# Swaps in an antibody Fv against tail completion protein gp17

The target is the tail completion protein gp17 from Wohlfahrtiimonas chitiniclastica, possibly a single domain of it.

Target sequence: MNQLIFNLFYQDDELKKLLTHKGMPQIFSGGLAPLDGALPYVTWQIISKVPTQTMGNQTKNNRSRIQFDIYSSDERQALQIQKLFNQRLERIGYVLRSAGPMREPETKHYRISQDVSFITGDLYE

The site includes two helical stretches, one carrying L4, N7, L8 and Q11, the other Q87, R88, E90, R91 and I92. It continues across strand residues such as N61, R63, G93, Y94, I119 and T120, and into loop residues including G121 and Y124.

Starting Fv: VH: QVQLQQWGAGLLKPSETLSLTCAVYGGSVTSAFHSWIRQPPGKGLEWIGEITRSGSIFYNPSLKSRVTMSVDTSKNQFSLKVSSVTAADTAVYFCARISLEMRGMDVWGKGTTVTVSS VL: QSVLTQPPSASGTPGQRVSISCSGSSSDVGALFVWWYQQLPGTAPKLLIFFNNKRPSGVPDRFSGSKSGTSASLAISGLRSEDEADYYCAAFLLSLSANVFGTGTKVTVL

Predicted starting complex, target first:
């Protein structure tokens, strides 16, 4: 899972450019954030795993629901990252829910929240 | 039951532009991804590119400079152009649909033979 | 360019099991799904297997797929004369946002 998510962002030149700070990827798991407060950045967390079985194949497929949060000080940049990410996602998954941009009350930064399901048979479990 | 019908000029001279069209029957061009694939005589399949439901277009990197794909939603069609053709572009060209459920090319056109003369 | 290598040919007699390998180079293929296509002589390809091991409706259960790491396999059990065709694996390469086809395997029924 970690490698798939990293590749979604870092194998696209435009996303890589947006999500690199001082040579470091700005993609974090769980509740982590950049230590120096750099923006923009993305967080991800697994919020459920649901096995999926298709009729007639007898093969189990695992489907993970993953929450992505995009943080930026600039609303347009958050939307740009969302657009680029969604284009990358289209072939291997789909967006279940999208919310924002919303302004965080404590930091005043913009956040876009998306729940994503990957079509991942045996490859990523 | 989705079906694809394709057409276009089959004999070209070097430097001309190849132009092919694929019509979608029994479904909408906006309900799936669509792709072009070619097969030179006696050779394997080569993916040319695809158009997603959102209208994003992705090309085979080795062909990207010469290839243009487009969709015409009013005619329920999608198209391929290959500029500056050479004998290396001689092939059977297929259009295909990529289903959202299988993410594979589950419906194919019958193919159009394109010959680029020497 | 093509990162999916298949044997150029495979053969068997009716009733036998034939397996076709599909070997990818490194990281992109190891993370990806594999599709299989059957191309009967003079026809367009047909989707045979999706997501490594699933069959579309109408594909007989004697066709099966598997994947481990960067390597995938198509097996044809109970080989029949109508199975004589070319078989291609395919994958989606996330790094390129591109599909790639394998080199192809001609199956001959002896």
């Amino acid at each position: 899972m970690n490698q798939l998510i990293f590749n979604l962002f870092y194998q696209d030149d435009e996303l890589k450019k947006l999500l690199t700070h001082k040579g470091m990827p700005q993609i974090f798991s769980g509740g982590l954030a950049p230590l120096d407060g750099a923006l923009p950045y993305v967080t991800w967390q697994i919020i459920s795993k649901v096995p999926t079985q298709t009729m007639g194949n007898q093969t189990k497929n695992n489907r993970s629901r993953i929450q992505f949060d995009i943080y930026s000080s600039d609303e347009r940049q958050a939307l740009q990252i969302q657009k680029l990410f969604n284009q990358r996602l289209e072939r291997i998954g789909y967006v279940l829910r999208s919310a924002g941009p919303m302004r965080e009350p404590e930091t005043k930064h913009y956040r876009i929240s998306q729940d994503v399901s990957f079509i991942t048979g045996d490859l990523y479990e | 039951q989705v079906q694809l019908q394709q057409w276009g000029a089959g004999l070209l001279k070097p430097s001309e532009t190849l132009s092919l069209t694929c019509a979608v029957y029994g479904g909408s061009v906006t309900s799936a991804f669509h792709s072009w694939i070619r097969q030179p005589p006696g050779k394997g399949l080569e993916w040319i590119g695809e158009i997603t439901r959102s209208g994003s277009i992705f090309y085979n990197p080795s062909l990207k400079s010469r290839v243009t794909m487009s969709v015409d939603t009013s005619k329920n069609q999608f198209s391929l152009k290959v500029s500056s053709v050479t004998a290396a572009d001689t092939a059977v060209y297929f259009c295909a649909r990529i289903s959202l459920e299988m993410r594979g090319m589950d419906v194919w056109g019958k193919g159009t033979t394109v010959t680029v003369s020497s | 360019q093509s990162v999916l290598t298949q044997p150029p040919s495979a053969s068997g007699t009716p009733g036998q099991r034939v397996s076709i390998s599909c070997s990818g180079s490194s990281s992109d293929v190891g993370a990806l799904f594999v599709w299989w296509y059957q191309q009967l002589p003079g026809t367009a390809p047909k989707l045979l297997i999706f997501f490594n091991n699933k069959r579309p409706s109408g594909v007989p259960d004697r066709f099966s797929g598997s994947k481990s790491g960067t390597s995938a396999s198509l097996a044809i059990s109970g080989l029949r004369s109508e199975d004589e065709a070319d078989y291609y694996c395919a994958a989606f390469l996330l790094s390129l946002s591109a599909n790639v086809f394998g080199t192809g395997t001609k199956v001959t029924v002896l």

The prefixes H: and L: mark the binder's heavy and light chains, each numbered sequentially; residues without a prefix belong to the target. All structures and binding outcomes here are computed, and none has been measured.

At the start, H:E50 forms a salt bridge with R91, and L:N99 hydrogen bonds to the same arginine. H:T52 and H:S54 hydrogen bond to E90, while H:R103 reaches the backbone of E90 and G93. The light chain adds nonpolar contacts around L8, I92 and I119. This Fv is the first working design.

## H:E50W + L:N99R

The mutant H:E50W + L:N99R is predicted to destabilize the complex severely. Both original residues engage R91, and the mutant has no reliable pose from which to read new contacts. Replacing the arginine's acidic partner with a bulky ring while adding a positive charge nearby plausibly makes its surroundings hostile, though the two effects cannot be separated. The starting Fv stays.

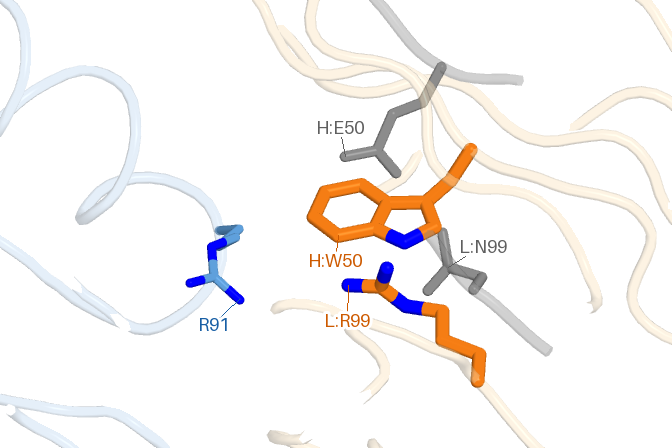
H:E50W + L:N99R beside R91, with old side chains in gray, new ones in orange and the target in blue. Each close-up shows one of several predicted models, with close polar atoms joined by dashes; the text counts only contacts that most of the models share.

## H:F33T + L:N53S + L:L94V

H:F33T + L:N53S + L:L94V comes out far behind in the prediction. In the working design, H:F33 lies against E90 and R91, and L:N53 only grazes T59 and D122. L:L94 rests on N7, L8, R88 and I92, with a hydrogen bond from its backbone to R88. The mutant cannot be placed with confidence. Shrinking two packing side chains together may remove too much contact surface, but no single swap can be blamed, and none is kept.

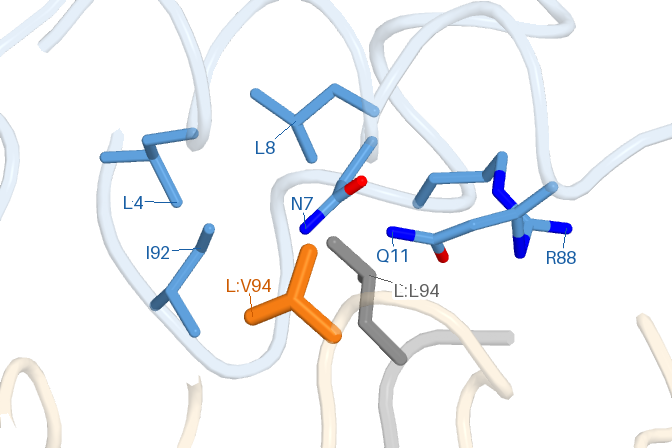
L:L94V among target residues L4, N7, L8, Q11, R88 and I92.

## L:L94P + L:N99H

Together, L:L94P + L:N99H are expected to enhance affinity. Both sit in CDR-L3. Proline trades the leucine's broad contacts for packing against L4, and histidine gives up the bond to R91 without finding a lasting partner.

The pose also moves. H:F58 now meets R88 and R91, and L:S97 exchanges its bond to R88 for a backbone hydrogen bond with R91, while H:R103 loses packing and a backbone bond there. Since both swapped residues lose contacts, the benefit may lie in this reseating, perhaps helped by proline restricting the loop. Both swaps enter the working design.

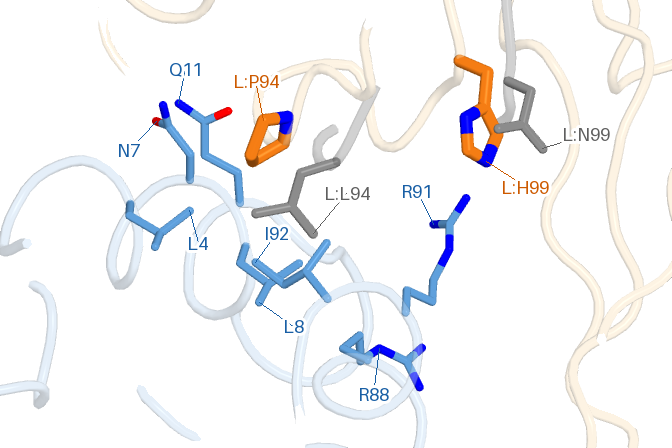
L:L94P + L:N99H with target residues including L4, L8, R88, R91 and I92.

## H:S56A

H:S56A comes out ahead in the prediction. This CDR-H2 position packs against Q87 as either serine or alanine, so the contacts do not explain the gain. One possibility is that a methyl group is cheaper to bury than a hydroxyl with no hydrogen bond partner. The alanine is carried forward.

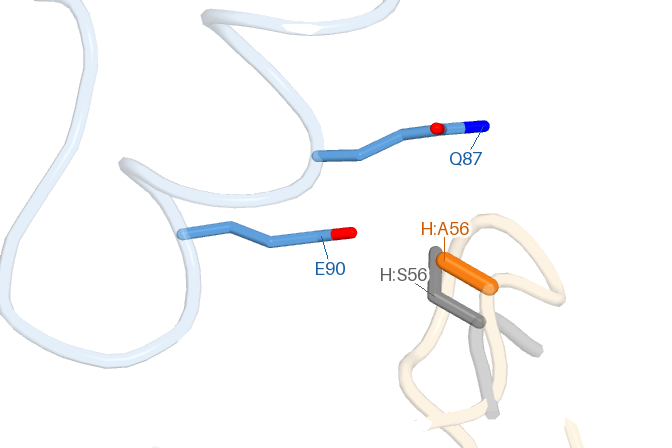
H:S56A next to target residues Q87 and E90.

## H:E50D + L:R55Y

H:E50D + L:R55Y is expected to reduce affinity sharply. Aspartate keeps the salt bridge with R91, and light position 55 has no persistent target contact before or after. H:T52 and H:R103 gain contacts with R91, but the light chain loses packing: L:A31 with Y124, L:F92 with L8, and L:P94 with L4. The shorter acid may draw the Fv toward R91 at the light chain's expense, although an indirect effect of the tyrosine is also possible. Neither swap is retained.

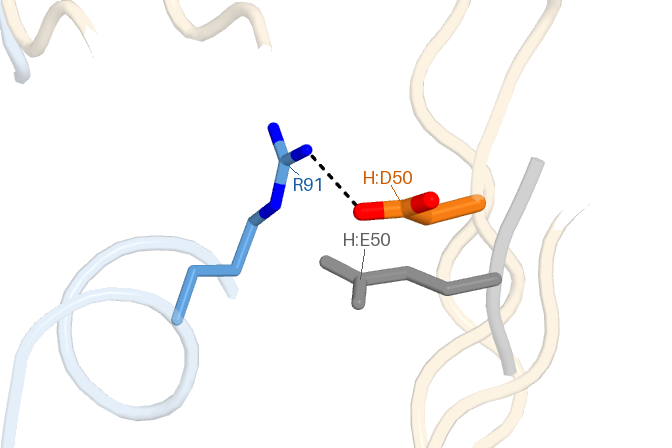
H:E50D and target residue R91.

## H:F33Y

H:F33Y is predicted to destabilize the complex greatly. The CDR-H1 phenylalanine touches both E90 and R91. Tyrosine stays against E90 and hydrogen bonds to its backbone, but leaves R91. Fitting a hydroxyl onto the end of an already large ring may crowd this spot, costing more than the new bond returns. The working design is unchanged.

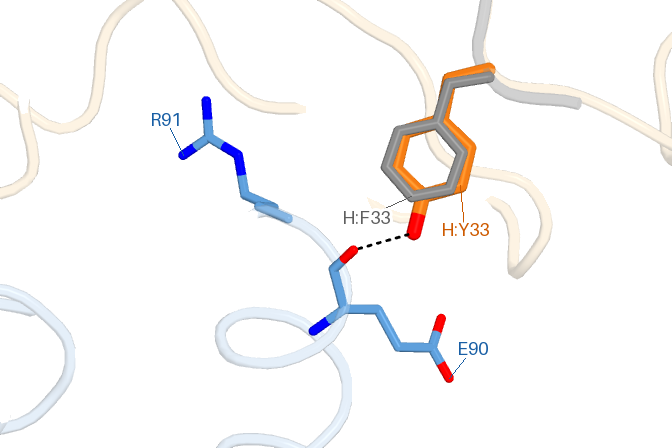
H:F33Y alongside target residues E90 and R91.

## H:F58E + L:A31W + L:P94Y

The prediction puts H:F58E + L:A31W + L:P94Y far behind. Beforehand, H:F58 spans Q87, R88 and R91, L:A31 touches Y124, and L:P94 sits against L4 and L8. No dependable pose emerges afterward. The loss of an aromatic face, or the addition of large rings at two compact contacts, could each be responsible. All three swaps are dropped.

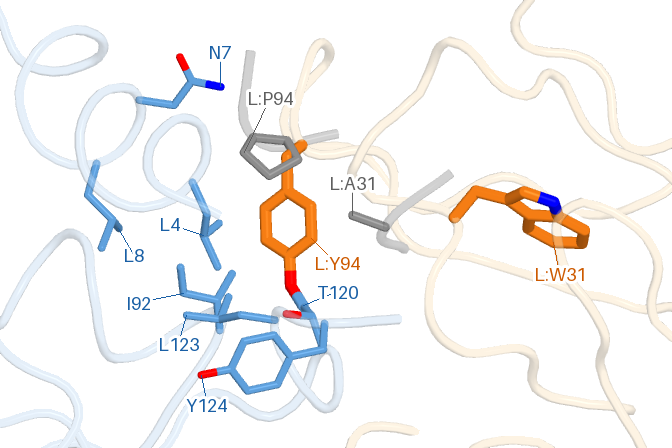
L:P94Y + L:A31W with target residues including L4, L8, I92 and Y124.

## H:R103W

With H:R103W, affinity is expected to fall steeply. The CDR-H3 arginine hydrogen bonds to the backbone of E90 and G93 and lies against I119, whereas the tryptophan mutant yields no trustworthy pose. A rigid indole probably cannot reproduce the reach and multiple hydrogen bond donors of arginine. H:R103 stays.

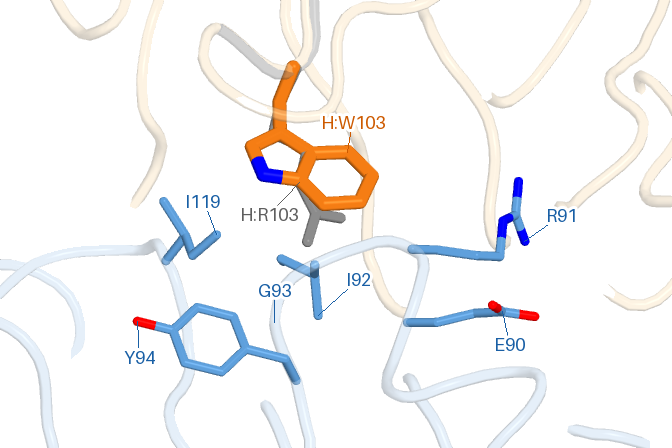
H:R103W laid onto the earlier design's pose, with target residues including E90, G93 and I119.

## L:S97N

L:S97N comes out behind in the prediction. Serine hydrogen bonds to R91 through both its backbone and its side chain, while asparagine retains only a side-chain bond. The larger residue may hold this part of CDR-L3 away from the arginine. Serine is kept.

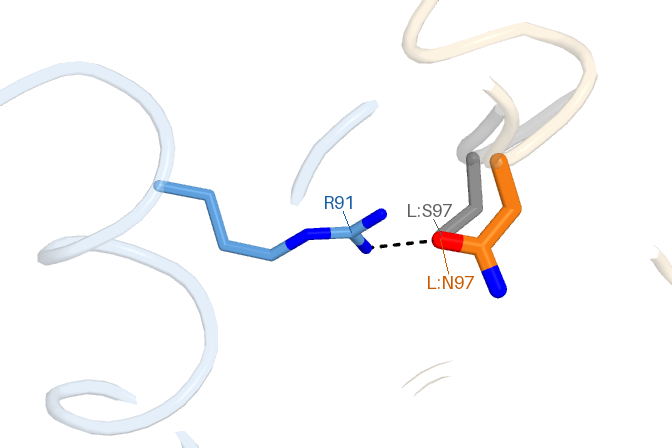
L:S97N beside target residue R91.

## L:S95N

A large destabilization of the complex is predicted for L:S95N. Either side chain only brushes N7 and Q11, so the local contacts offer no explanation. Elsewhere, L:F92 and L:P94 lose L8 and L:A31 loses Y124, while H:T52 and H:R103 gain contacts with R91. The resemblance to H:E50D + L:R55Y suggests that these extra R91 contacts do not make up for lost light-chain packing. The swap is discarded.

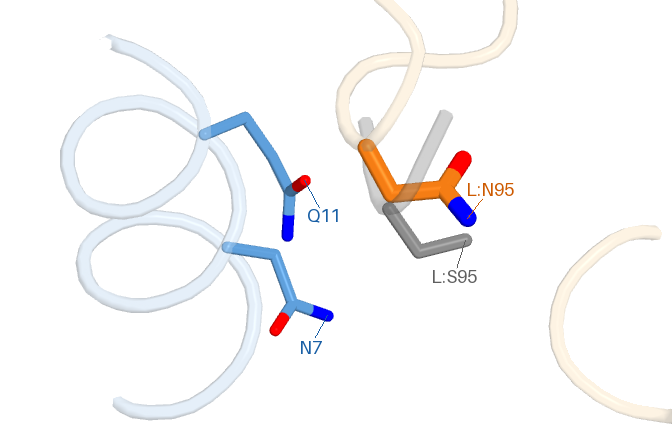
L:S95N near target residues N7 and Q11.

## H:S54T + L:P94E

H:S54T + L:P94E is expected to reduce affinity by a wide margin. H:S54 hydrogen bonds to E90, but threonine merely skims Q87 and E90. Glutamate keeps the proline's contact with L4 and adds a backbone hydrogen bond with Q11, yet neither it nor L:F92 packs against L8. H:R53 gains a salt bridge with E90. The missing serine bond and the reduced cover of L8 are both plausible costs, and the pair is set aside.

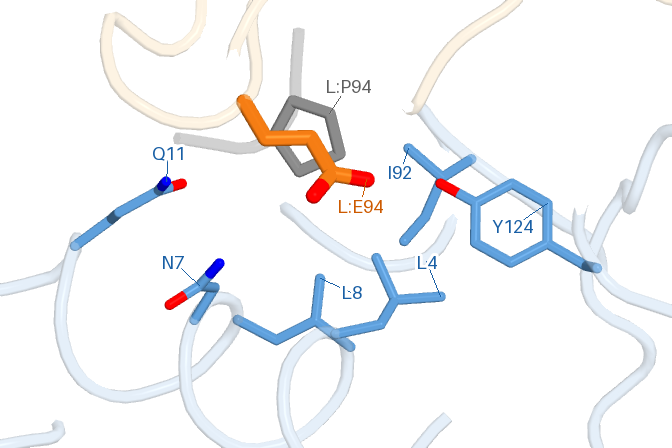
L:P94E with target residues including L4, N7, L8 and Q11.

## H:F58Y + L:F33N + L:K54N

The mutant H:F58Y + L:F33N + L:K54N falls behind in the prediction. H:Y58 keeps R91 and hydrogen bonds to the backbone of Q87, but no longer packs against Q87 or R88. L:N33 replaces a ring covering N61, I119, T120 and G121 with a bond to the I119 backbone. L:N54 lightly touches N61, where lysine had no stable contact.

H:E50 gains packing with R91 and L:A31 a backbone bond with Y124, while H:R103 loses I119. The new polar contacts apparently fail to repay the lost packing in this combination, so the working design stands.

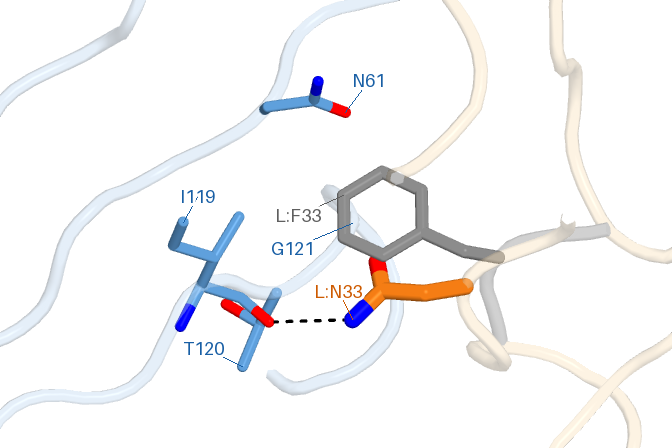
L:F33N with target residues N61, I119, T120 and G121.

## H:F33N + L:D28E + L:F33D

H:F33N + L:D28E + L:F33D is predicted to stabilize the complex. H:N33 exchanges ring packing on E90 and R91 for a hydrogen bond to the E90 backbone. Tyrosine made such a bond too, so asparagine's smaller size may matter. In CDR-L1, L:D28 had only a glancing contact with Y124, while the longer L:E28 hydrogen bonds to N7. L:D33 gives up the ring's packing and bonds to the backbone of G121.

The Fv settles differently. H:E50 now packs against R91, and H:R53 lies against E90 and bonds to its backbone. H:R103 releases the backbone of E90 and G93, and L:A31 leaves Y124. Smaller polar residues may permit this new fit, but the credit belongs to the set. All three join the working design.

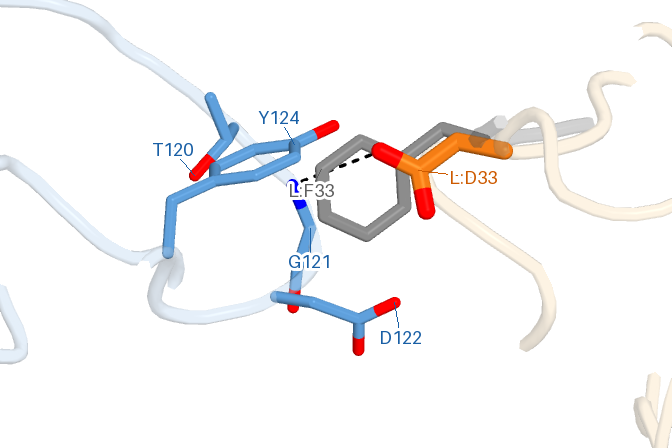
L:F33D with target residues T120, G121, D122 and Y124, the old binder laid onto the new pose.

## H:L100S

H:L100S leaves predicted affinity about the same. The CDR-H3 leucine covers G93, Y94 and I119, whereas serine packs against Y94 alone and hydrogen bonds to it. H:R53 also loses its bond to the E90 backbone. The gain and losses may roughly cancel, and the working design keeps leucine.

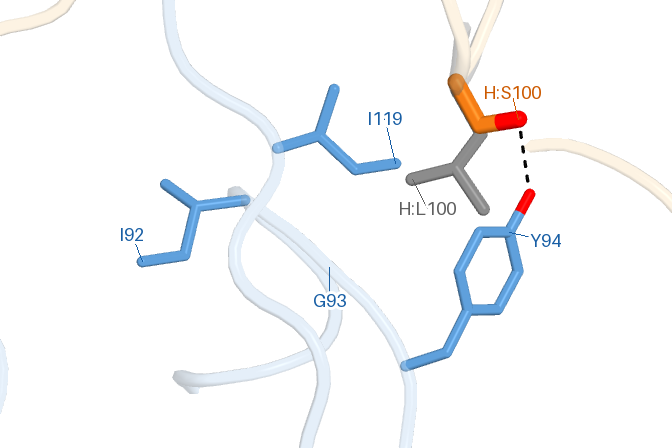
H:L100S among target residues I92, G93, Y94 and I119.

## L:E28S

L:E28S comes out roughly level in the prediction. Glutamate hydrogen bonds to N7, and serine makes no consistent target contact. That bond therefore seems to add little, as is common for polar contacts competing with water, and it probably does not explain the earlier triple mutant's gain. Glutamate remains.

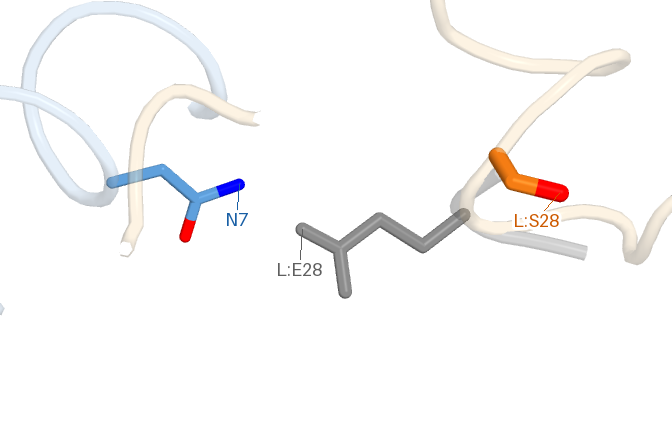
L:E28S and target residue N7.

## The resulting design

The best design carries H:F33N + H:S56A + L:D28E + L:F33D + L:L94P + L:N99H. It comes out far ahead of the starting Fv in the prediction, and its interface is modelled with confidence.

Final Fv: VH: QVQLQQWGAGLLKPSETLSLTCAVYGGSVTSANHSWIRQPPGKGLEWIGEITRSGAIFYNPSLKSRVTMSVDTSKNQFSLKVSSVTAADTAVYFCARISLEMRGMDVWGKGTTVTVSS VL: QSVLTQPPSASGTPGQRVSISCSGSSSEVGALDVWWYQQLPGTAPKLLIFFNNKRPSGVPDRFSGSKSGTSASLAISGLRSEDEADYYCAAFLPSLSAHVFGTGTKVTVL

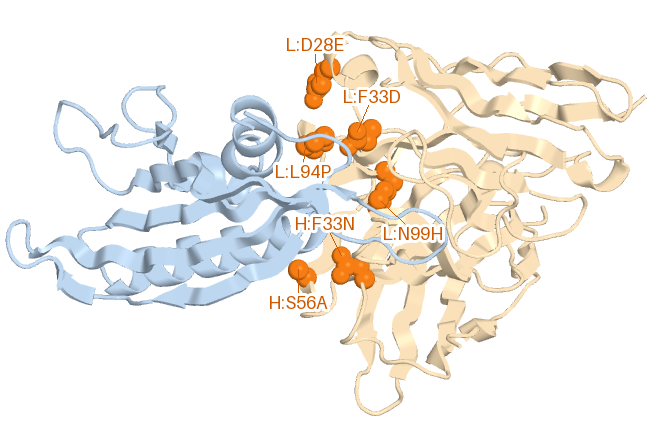
The whole final complex, with the target in pale blue, the binder in pale orange and side chains that differ from the start as orange spheres.

## What gp17 wants from a binder

The predictions favor an interface centred on E90 and R91. R91 takes a glutamate at H:E50, aromatic packing from H:F58 and L:F92, and a backbone bond from the small L:S97. E90 takes hydrogen bonds from the compact H:N33, H:T52 and H:S54, plus a salt bridge from H:R53. Against neighbouring Q87, alanine is preferred to serine.

On one flank, the favored design covers L4 and L8 with L:P94, supported by L:F92 and with serine retained at L:S95. On the other, H:R103 and L:F51 pack against I119, H:E101 pairs with R63, and L:D33 bonds to the G121 backbone. H:L100 and L:E28 are more permissive, each tolerating serine.

The predictions argue most directly against the enlargements H:F33Y, H:R103W, L:S95N and L:S97N. Changing H:E50, or putting tyrosine or glutamate in place of L:P94, also looks unfavorable, though that evidence comes from combined swaps. An added hydrogen bond alone is a poor guide: the favored designs keep E90 and R91 surrounded while the light chain stays seated on the nonpolar helical patch.